How does a binder grip a surface that is both charged and greasy? This site on a bacterial DUF465 domain-containing protein mixes lysines and glutamates on helices with a loop bearing a tryptophan. Charged groups give up favorable contact with water when buried, while nonpolar ones need a close-fitting partner. The binder facing this problem is a 125-residue nanobody. All structures and binding effects here are computed, and only experiments could confirm them.

Target sequence: MTSNHQQREQASPSFDELQASHRQYEQRLEELKKKAWLTPDEELEEKRLKKLKLQLNDQMASLRRAVS

Starting nanobody: QVQLQESGGGLVQAGGSLRLSCAASGHTSSIVSNGWFRQAPGKEREFVGAIKVEFGTLSYADSVKDRFTISRDNAKNTVYLEMNNLKPEDTAVYYCAARVAIPIGGGLYDVRHYWGQGTQVTVSS

Computed backbone of the complex, before any changes:
């Protein structure tokens, strides 16, 4: 009997792992919000982190539907 | 739709002090921070310092950190640059800037920068 569980776990992050990444991006965004002025590189980082958060939200929503 | 007007520039002897003001008008409630920049002849515009409207968090360039002070009067939508112990190398046009964040949905926002016309500061020996 072959375990599909091992193959899926190697390829897919868990909901908890996605949540941890989402919290890390939120924390970095809060650090940037505290700065009085952002450099151009920091402004680009801020935009990228917001896109990554949206992608994680989509992935977490899809994972909840698939797992339940 | 933010307009910025600097004032308070002029000629001062080395070791002296000046206070610059920057009055904001228009959609000022969207301003998240104010910055001061300067440009000397033949040089690129450089950062001097900034203040975040929320909580008054401050940042300064190392070259001015112990001599310049930024403050903000939220009721007047005016930011100040107090310059002390001025040196000839502080001679420049000083510009006020505003960073404005406009929500566009989905947790994203558009950032815009507005600039004043500048005020001349000249420090003589």
């Amino acid at each position: 009997m072959t375990s599909n569980h091992q193959q899926r776990e190697q390829a897919s992050p868990s909901f908890d792992e996605l949540q941890a990444s989402h919290r890390q991006y939120e924390q970095r965004l809060e650090e940037l919000k505290k700065k009085a002025w952002l450099t151009p590189d920091e402004e680009l980082e801020e935009k990228r982190l917001k896109k990554l958060k949206l992608q994680l939200n989509d992935q977490m929503a899809s994972l909840r539907r698939a797992v339940s | 739709q933010v307009q910025l007007q600097e004032s308070g520039g002029g000629l001062v002897q080395a070791g002296g002090s000046l206070r610059l003001s920057c009055a904001a008008s228009g959609h000022t409630s969207s301003i998240v921070s104010n910055g001061w920049f300067r440009q000397a002849p033949g040089k690129e515009r450089e950062f001097v310092g900034a203040i975040k409207v929320e909580f008054g968090t401050l940042s300064y360039a190392d070259s001015v950190k112990d001599r310049f002070t930024i403050s903000r009067d939220n009721a007047k939508n005016t930011v100040y640059l107090e310059m002390n112990n001025l040196k000839p190398e502080d001679t420049a046009v000083y510009y006020c800037a505003a960073r404005v964040a406009i929500p566009i949905g989905g947790g994203l926002y558009d950032v815009r920068h507005y600039w004043g016309q500048g005020t001349q500061v000249t420090v003589s020996s």

Numbering runs sequentially along each chain, without an antibody scheme. Initially, the binder's Ser33, Phe37, Phe47, Ala50, Ala97, Arg99 and His113 surround target Trp37. Its CDR2 loop meets the target around Lys33 to Ala36, and CDR3 reaches target Glu43, Glu46, Lys50 and Leu54. Each mutant is made from, and compared with, the best design so far, called the reference.

Problem: What does L108Y do in CDR3?

Solution: Predicted binding is about unchanged, so the starting design remains the reference. Binder Leu108 lies against target Lys50 and Leu54. Tyrosine keeps the Leu54 contact, loses Lys50 and hydrogen bonds to target Asn57, apparently an even trade.

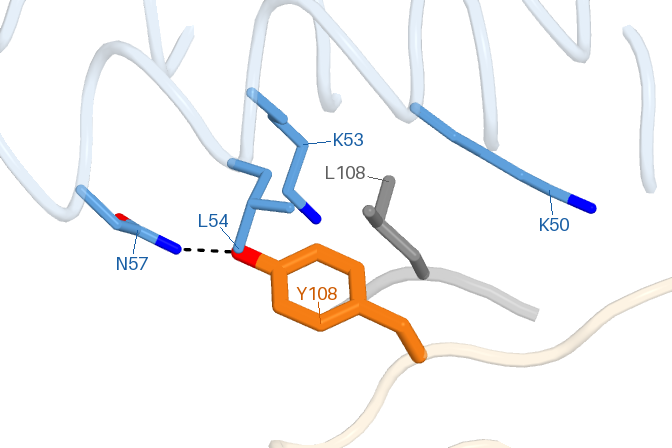
L108Y near target Lys50, Leu54 and Asn57, with the old binder overlaid on the new pose, the old side chain gray, the new one orange and target residues blue. Each close-up shows one of several predicted models, with close polar atoms joined by dashes; the text goes by what most predictions agree on, which may be fewer bonds.

Problem: How does R99K, a swap of positive side chains in CDR3, fare?

Solution: It is expected to enhance affinity and becomes the reference. Arginine touches target Trp37 and Leu38 and forms salt bridges with Glu43 and Glu46, whereas lysine keeps only Trp37 in this model. Binder Ser59 gains a hydrogen bond to the target's Ala36 backbone, and binder Leu108 leaves target Lys50. These contacts do not readily explain the gain.

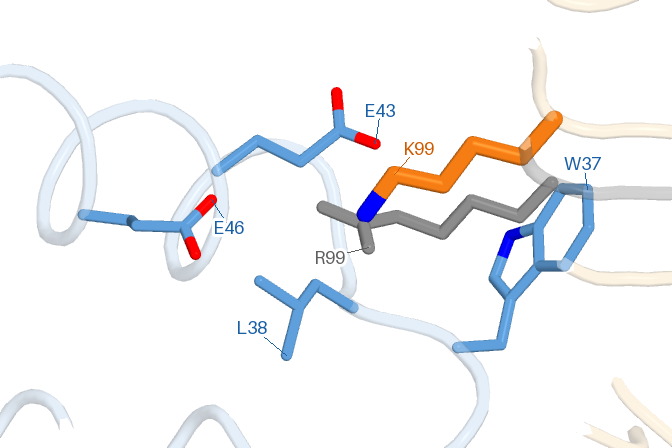
R99K beside target Trp37, Leu38, Glu43 and Glu46.

Problem: What happens with K99M at the same position?

Solution: The change is predicted to be severely damaging, and Lys99 stays. No reliable bound arrangement emerges. Methionine could in principle lie against target Trp37 as lysine does, but it is neutral. The nearby target glutamates probably call for a positive charge, which both arginine and lysine supply.

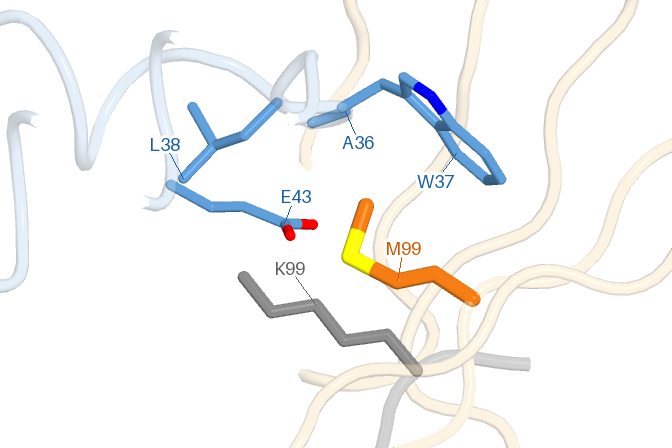
K99M with target Ala36, Trp37, Leu38 and Glu43.

Problem: What comes of combining K52N in CDR2 with G106N in CDR3?

Solution: The pair is predicted to boost binding, and both changes enter the reference. Binder Lys52 hydrogen bonds to the target's Lys33 backbone and touches Ala36. Asparagine instead bonds to the backbone of Lys33, Lys34 and Lys35, a job suited to its compact amide. Binder Phe55 and Thr57 now engage target Lys34, while Ser59 loses its hydrogen bond. Binder position 106 only grazes target Leu54 before and after. The contacts point toward Asn52, but this mutant cannot separate the two changes.

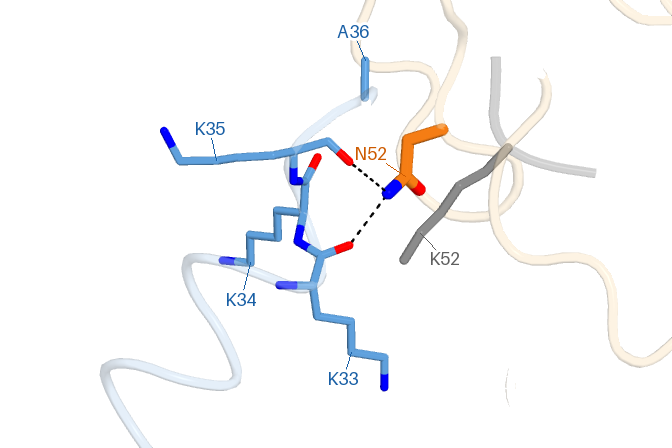
K52N along target Lys33, Lys34, Lys35 and Ala36.

Problem: What if two CDR2 side chains are shortened with N52S and E54D?

Solution: Predicted binding is sharply reduced, and neither change is kept. In the reference, binder Asn52 bonds to the target backbone and binder Glu54 forms a salt bridge with target Lys33. The mutant cannot be placed on the target with confidence. Shorter side chains may fall short of these partners, though either change could be responsible.

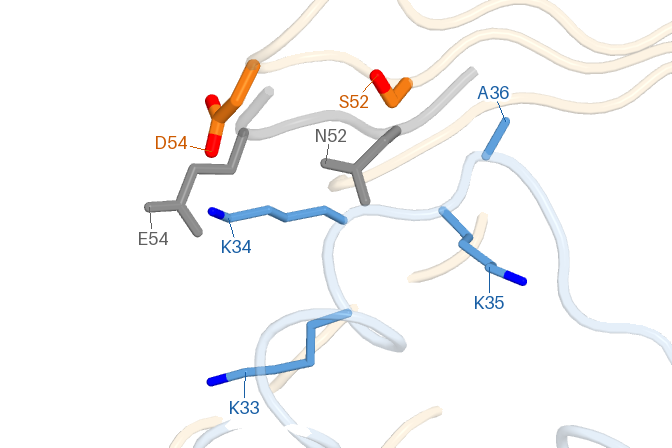
N52S and E54D near target Lys33, Lys34, Lys35 and Ala36.

Problem: How do A98L and A101S affect CDR3?

Solution: Together they are favored by the calculation and join the reference. Binder position 98 only brushes target Trp37 as either residue, and position 101 makes no lasting contact. The difference appears nearby: binder Lys99 gains packing and a salt bridge with target Glu43, and binder His113 also settles against that glutamate. One or both changes may shape the loop so that these side chains sit better.

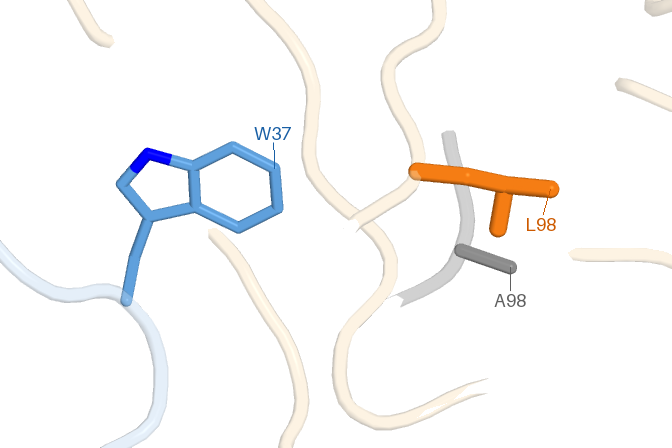
A98L near target Trp37.

Problem: What does adding a hydroxyl with F55Y do in CDR2?

Solution: It is predicted to be tolerated without clear benefit, so Phe55 stays. Both rings rest against target Lys33 and Lys34, whose long hydrocarbon stems offer a nonpolar surface. The hydroxyl adds no new bond, and binder His113 loses its packing on target Glu43.

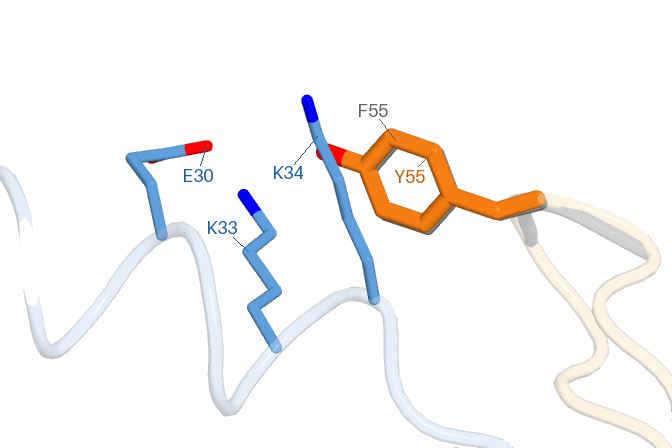
F55Y beside target Glu30, Lys33 and Lys34.

Problem: What follows from F55L in CDR2 together with L108G in CDR3?

Solution: This mutant is expected to reduce affinity greatly and is dropped. No dependable model of the complex results. It removes the binder's ring from target Lys33 and Lys34, and also the side chain that covers target Leu54. Losing nonpolar surface in both loops is a plausible cause, but the share of each is unknown.

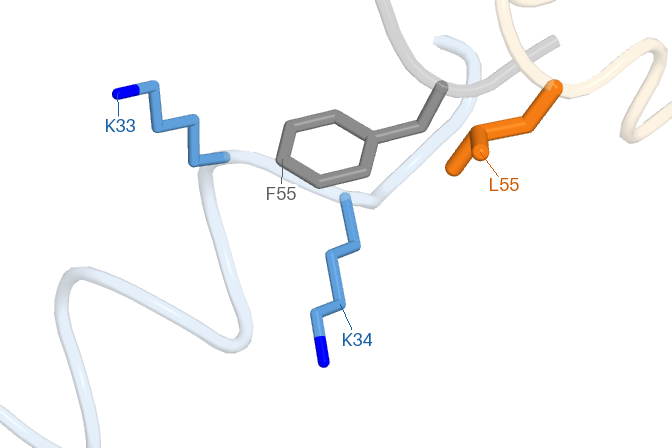
F55L near target Lys33 and Lys34.

Problem: How does the binder respond to I51M in CDR2 plus H113R in CDR3?

Solution: The pair is strongly disfavored by the calculation, leaving the reference as it is. Binder position 51 has only marginal contact with target Ala36 either way. Binder His113 packs against target Trp37 and Glu43 and hydrogen bonds to the latter, while arginine offers just a salt bridge to Glu43. Binder Lys99 also loses its packing on Glu43 and its salt bridge with target Glu46. Arginine may crowd this corner, although I51M could contribute too.

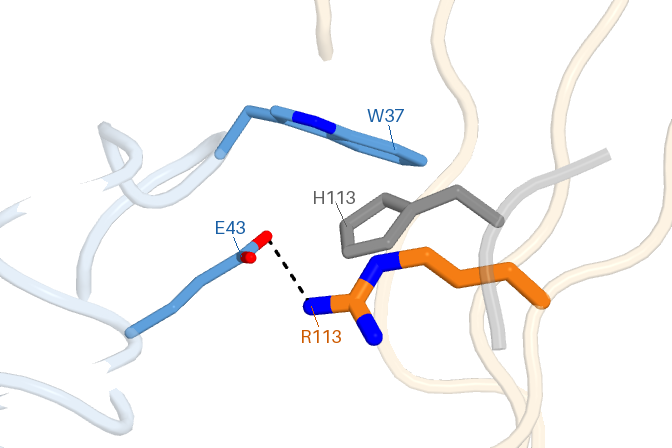
H113R with target Trp37 and Glu43.

Problem: What is the effect of L98I, an exchange of isomers in CDR3?

Solution: It is predicted to diminish binding, so Leu98 remains. Neither residue makes much contact with target Trp37. Yet binder Lys99 and His113 both stop packing against target Glu43, even as binder Glu54 registers a salt bridge with target Lys33. Isoleucine branches closer to the backbone and may alter the loop's shape.

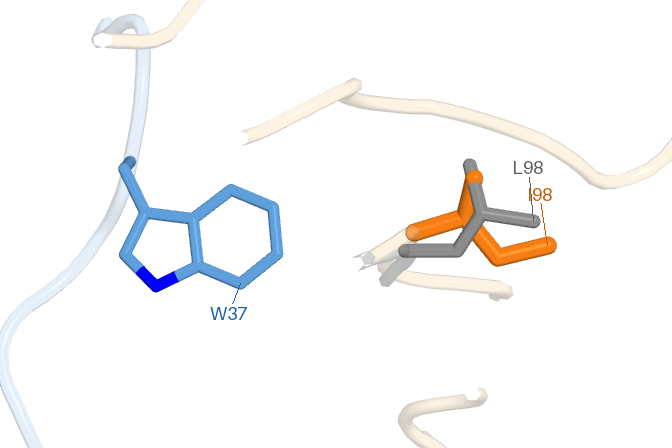
L98I near target Trp37.

Problem: What happens when N52K restores the original CDR2 lysine?

Solution: Predicted binding is greatly reduced, and Asn52 is retained. Lysine keeps the hydrogen bond to the target's Lys33 backbone and touches Ala36, but loses the bond to Lys35. Binder Phe55 leaves target Lys33 and Lys34, and binder Thr57 loses its bond to the Lys34 backbone. New contacts from binder Ser59, Leu108 and Tyr109 do not compensate. This single change isolates the value of Asn52, which probably lets CDR2 settle where a long, positive side chain fits poorly among target lysines.

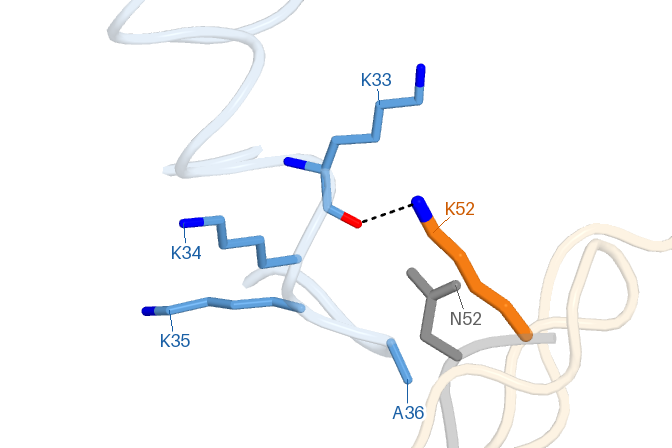
N52K along target Lys33, Lys34, Lys35 and Ala36.

Problem: What does Y109L do in CDR3?

Solution: Predicted binding is essentially unchanged, and the reference keeps tyrosine. Both side chains merely skim target Lys50, suggesting that the ring contributes little here.

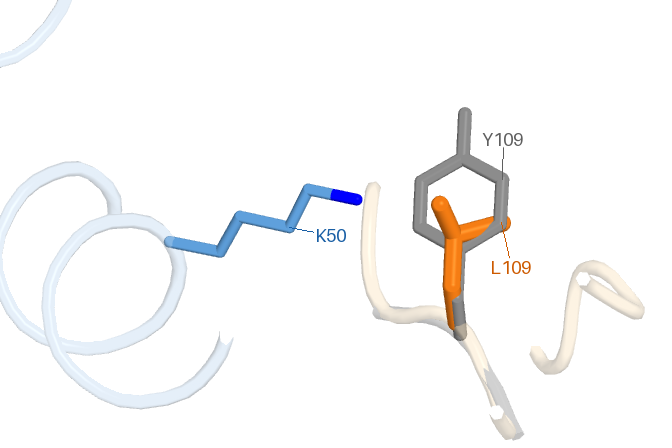
Y109L near target Lys50.

Problem: And what if Y109L is combined with V111I, also in CDR3?

Solution: The combination is expected to reduce affinity and is set aside. Binder Leu109 has no persistent contact, and position 111 shifts its faint contact from target Glu43 to Lys50. Binder Lys99 loses its packing and salt bridge with Glu43, and His113 loses its packing there too. Since Y109L alone is neutral, V111I is the likely cause, at least alongside leucine.

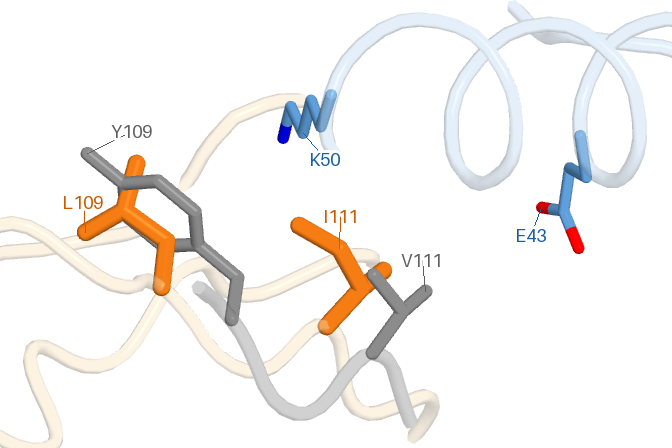
V111I and Y109L near target Glu43 and Lys50.

Problem: How does S59N fare in CDR2?

Solution: It is disfavored by the calculation, so Ser59 stays. Both residues sit at the fringe of target Ala36. Binder Lys99 and His113 again lose their packing against target Glu43, but the local contacts do not show why.

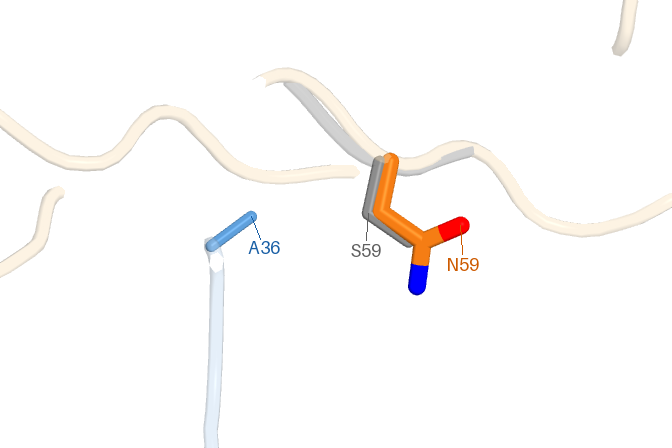
S59N near target Ala36.

Problem: What does a negative charge from Y109D do in CDR3?

Solution: The change is predicted to be advantageous and joins the reference. Where tyrosine hardly reaches target Lys50, aspartate packs against it and forms a salt bridge. Binder Asn106 now rests on target Leu54, and binder Leu108 adds contacts with target Lys50 and Lys51. Because leucine at 109 makes no difference, charge pairing probably draws this stretch toward the helix.

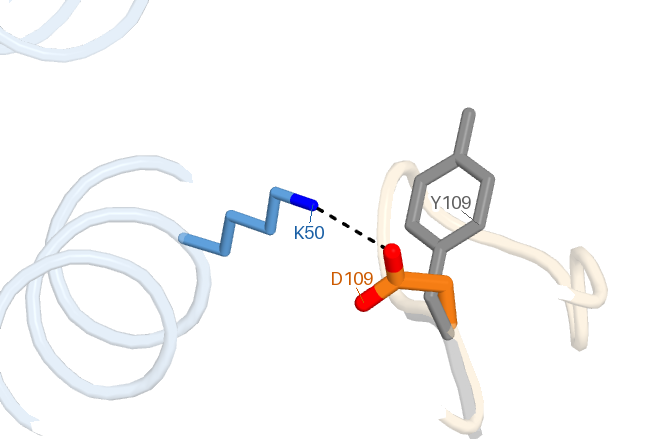
Y109D beside target Lys50.

Problem: What do N34T and G35M do in CDR1?

Solution: Predicted binding is reduced, and neither is adopted. Binder position 34 loses its slight contact with target Trp37. Methionine packs against that ring, which glycine scarcely touches, but binder Ser33, Ala50 and Ala97 all lose their packing on it. The added bulk may push the tryptophan out of its pocket, though the two changes are not tested separately.

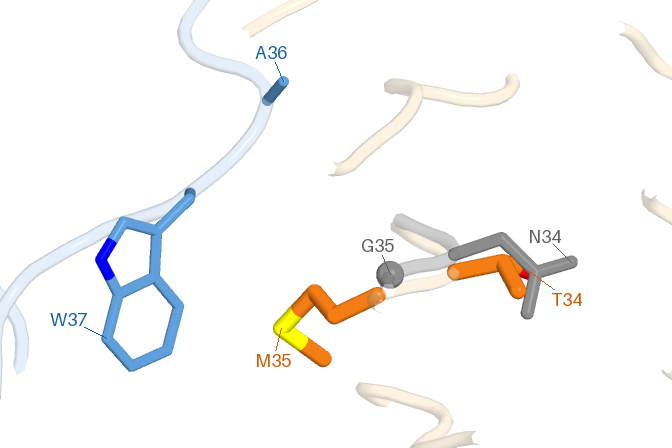
G35M and N34T near target Ala36 and Trp37.

The best design carries K52N, A98L, R99K, A101S, G106N and Y109D. Its predicted binding is greatly improved over the start, and its interface is modelled with confidence.

Final nanobody: QVQLQESGGGLVQAGGSLRLSCAASGHTSSIVSNGWFRQAPGKEREFVGAINVEFGTLSYADSVKDRFTISRDNAKNTVYLEMNNLKPEDTAVYYCALKVSIPIGNGLDDVRHYWGQGTQVTVSS

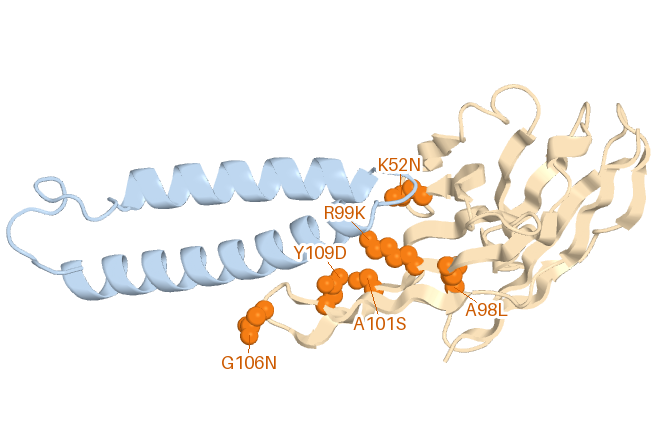
The final complex, with the target pale blue, the binder pale orange and side chains that differ from the start as orange spheres.

The predictions favor a roomy pocket for target Trp37, with small binder residues Ser33, Ala50 and Ala97 joined by Phe37, Phe47, Lys99 and His113. Along target Lys33 to Lys35, they favor backbone hydrogen bonds from binder Asn52 and Thr57 and an aromatic ring at 55, with binder Glu54 pairing with Lys33.

In CDR3, they favor complementary charges: binder Lys99 facing target Glu43 and Glu46, His113 bonded to Glu43, and Asp109 facing target Lys50. A sizable side chain at binder 108 covers target Leu54, and leucine suits position 98 better than isoleucine. The calculations argue against methionine at 99 and lysine at 52. More tentatively, they warn against filling the tryptophan pocket, trimming the side chains at 55 and 108 together, or disturbing how CDR3 sits against target Glu43.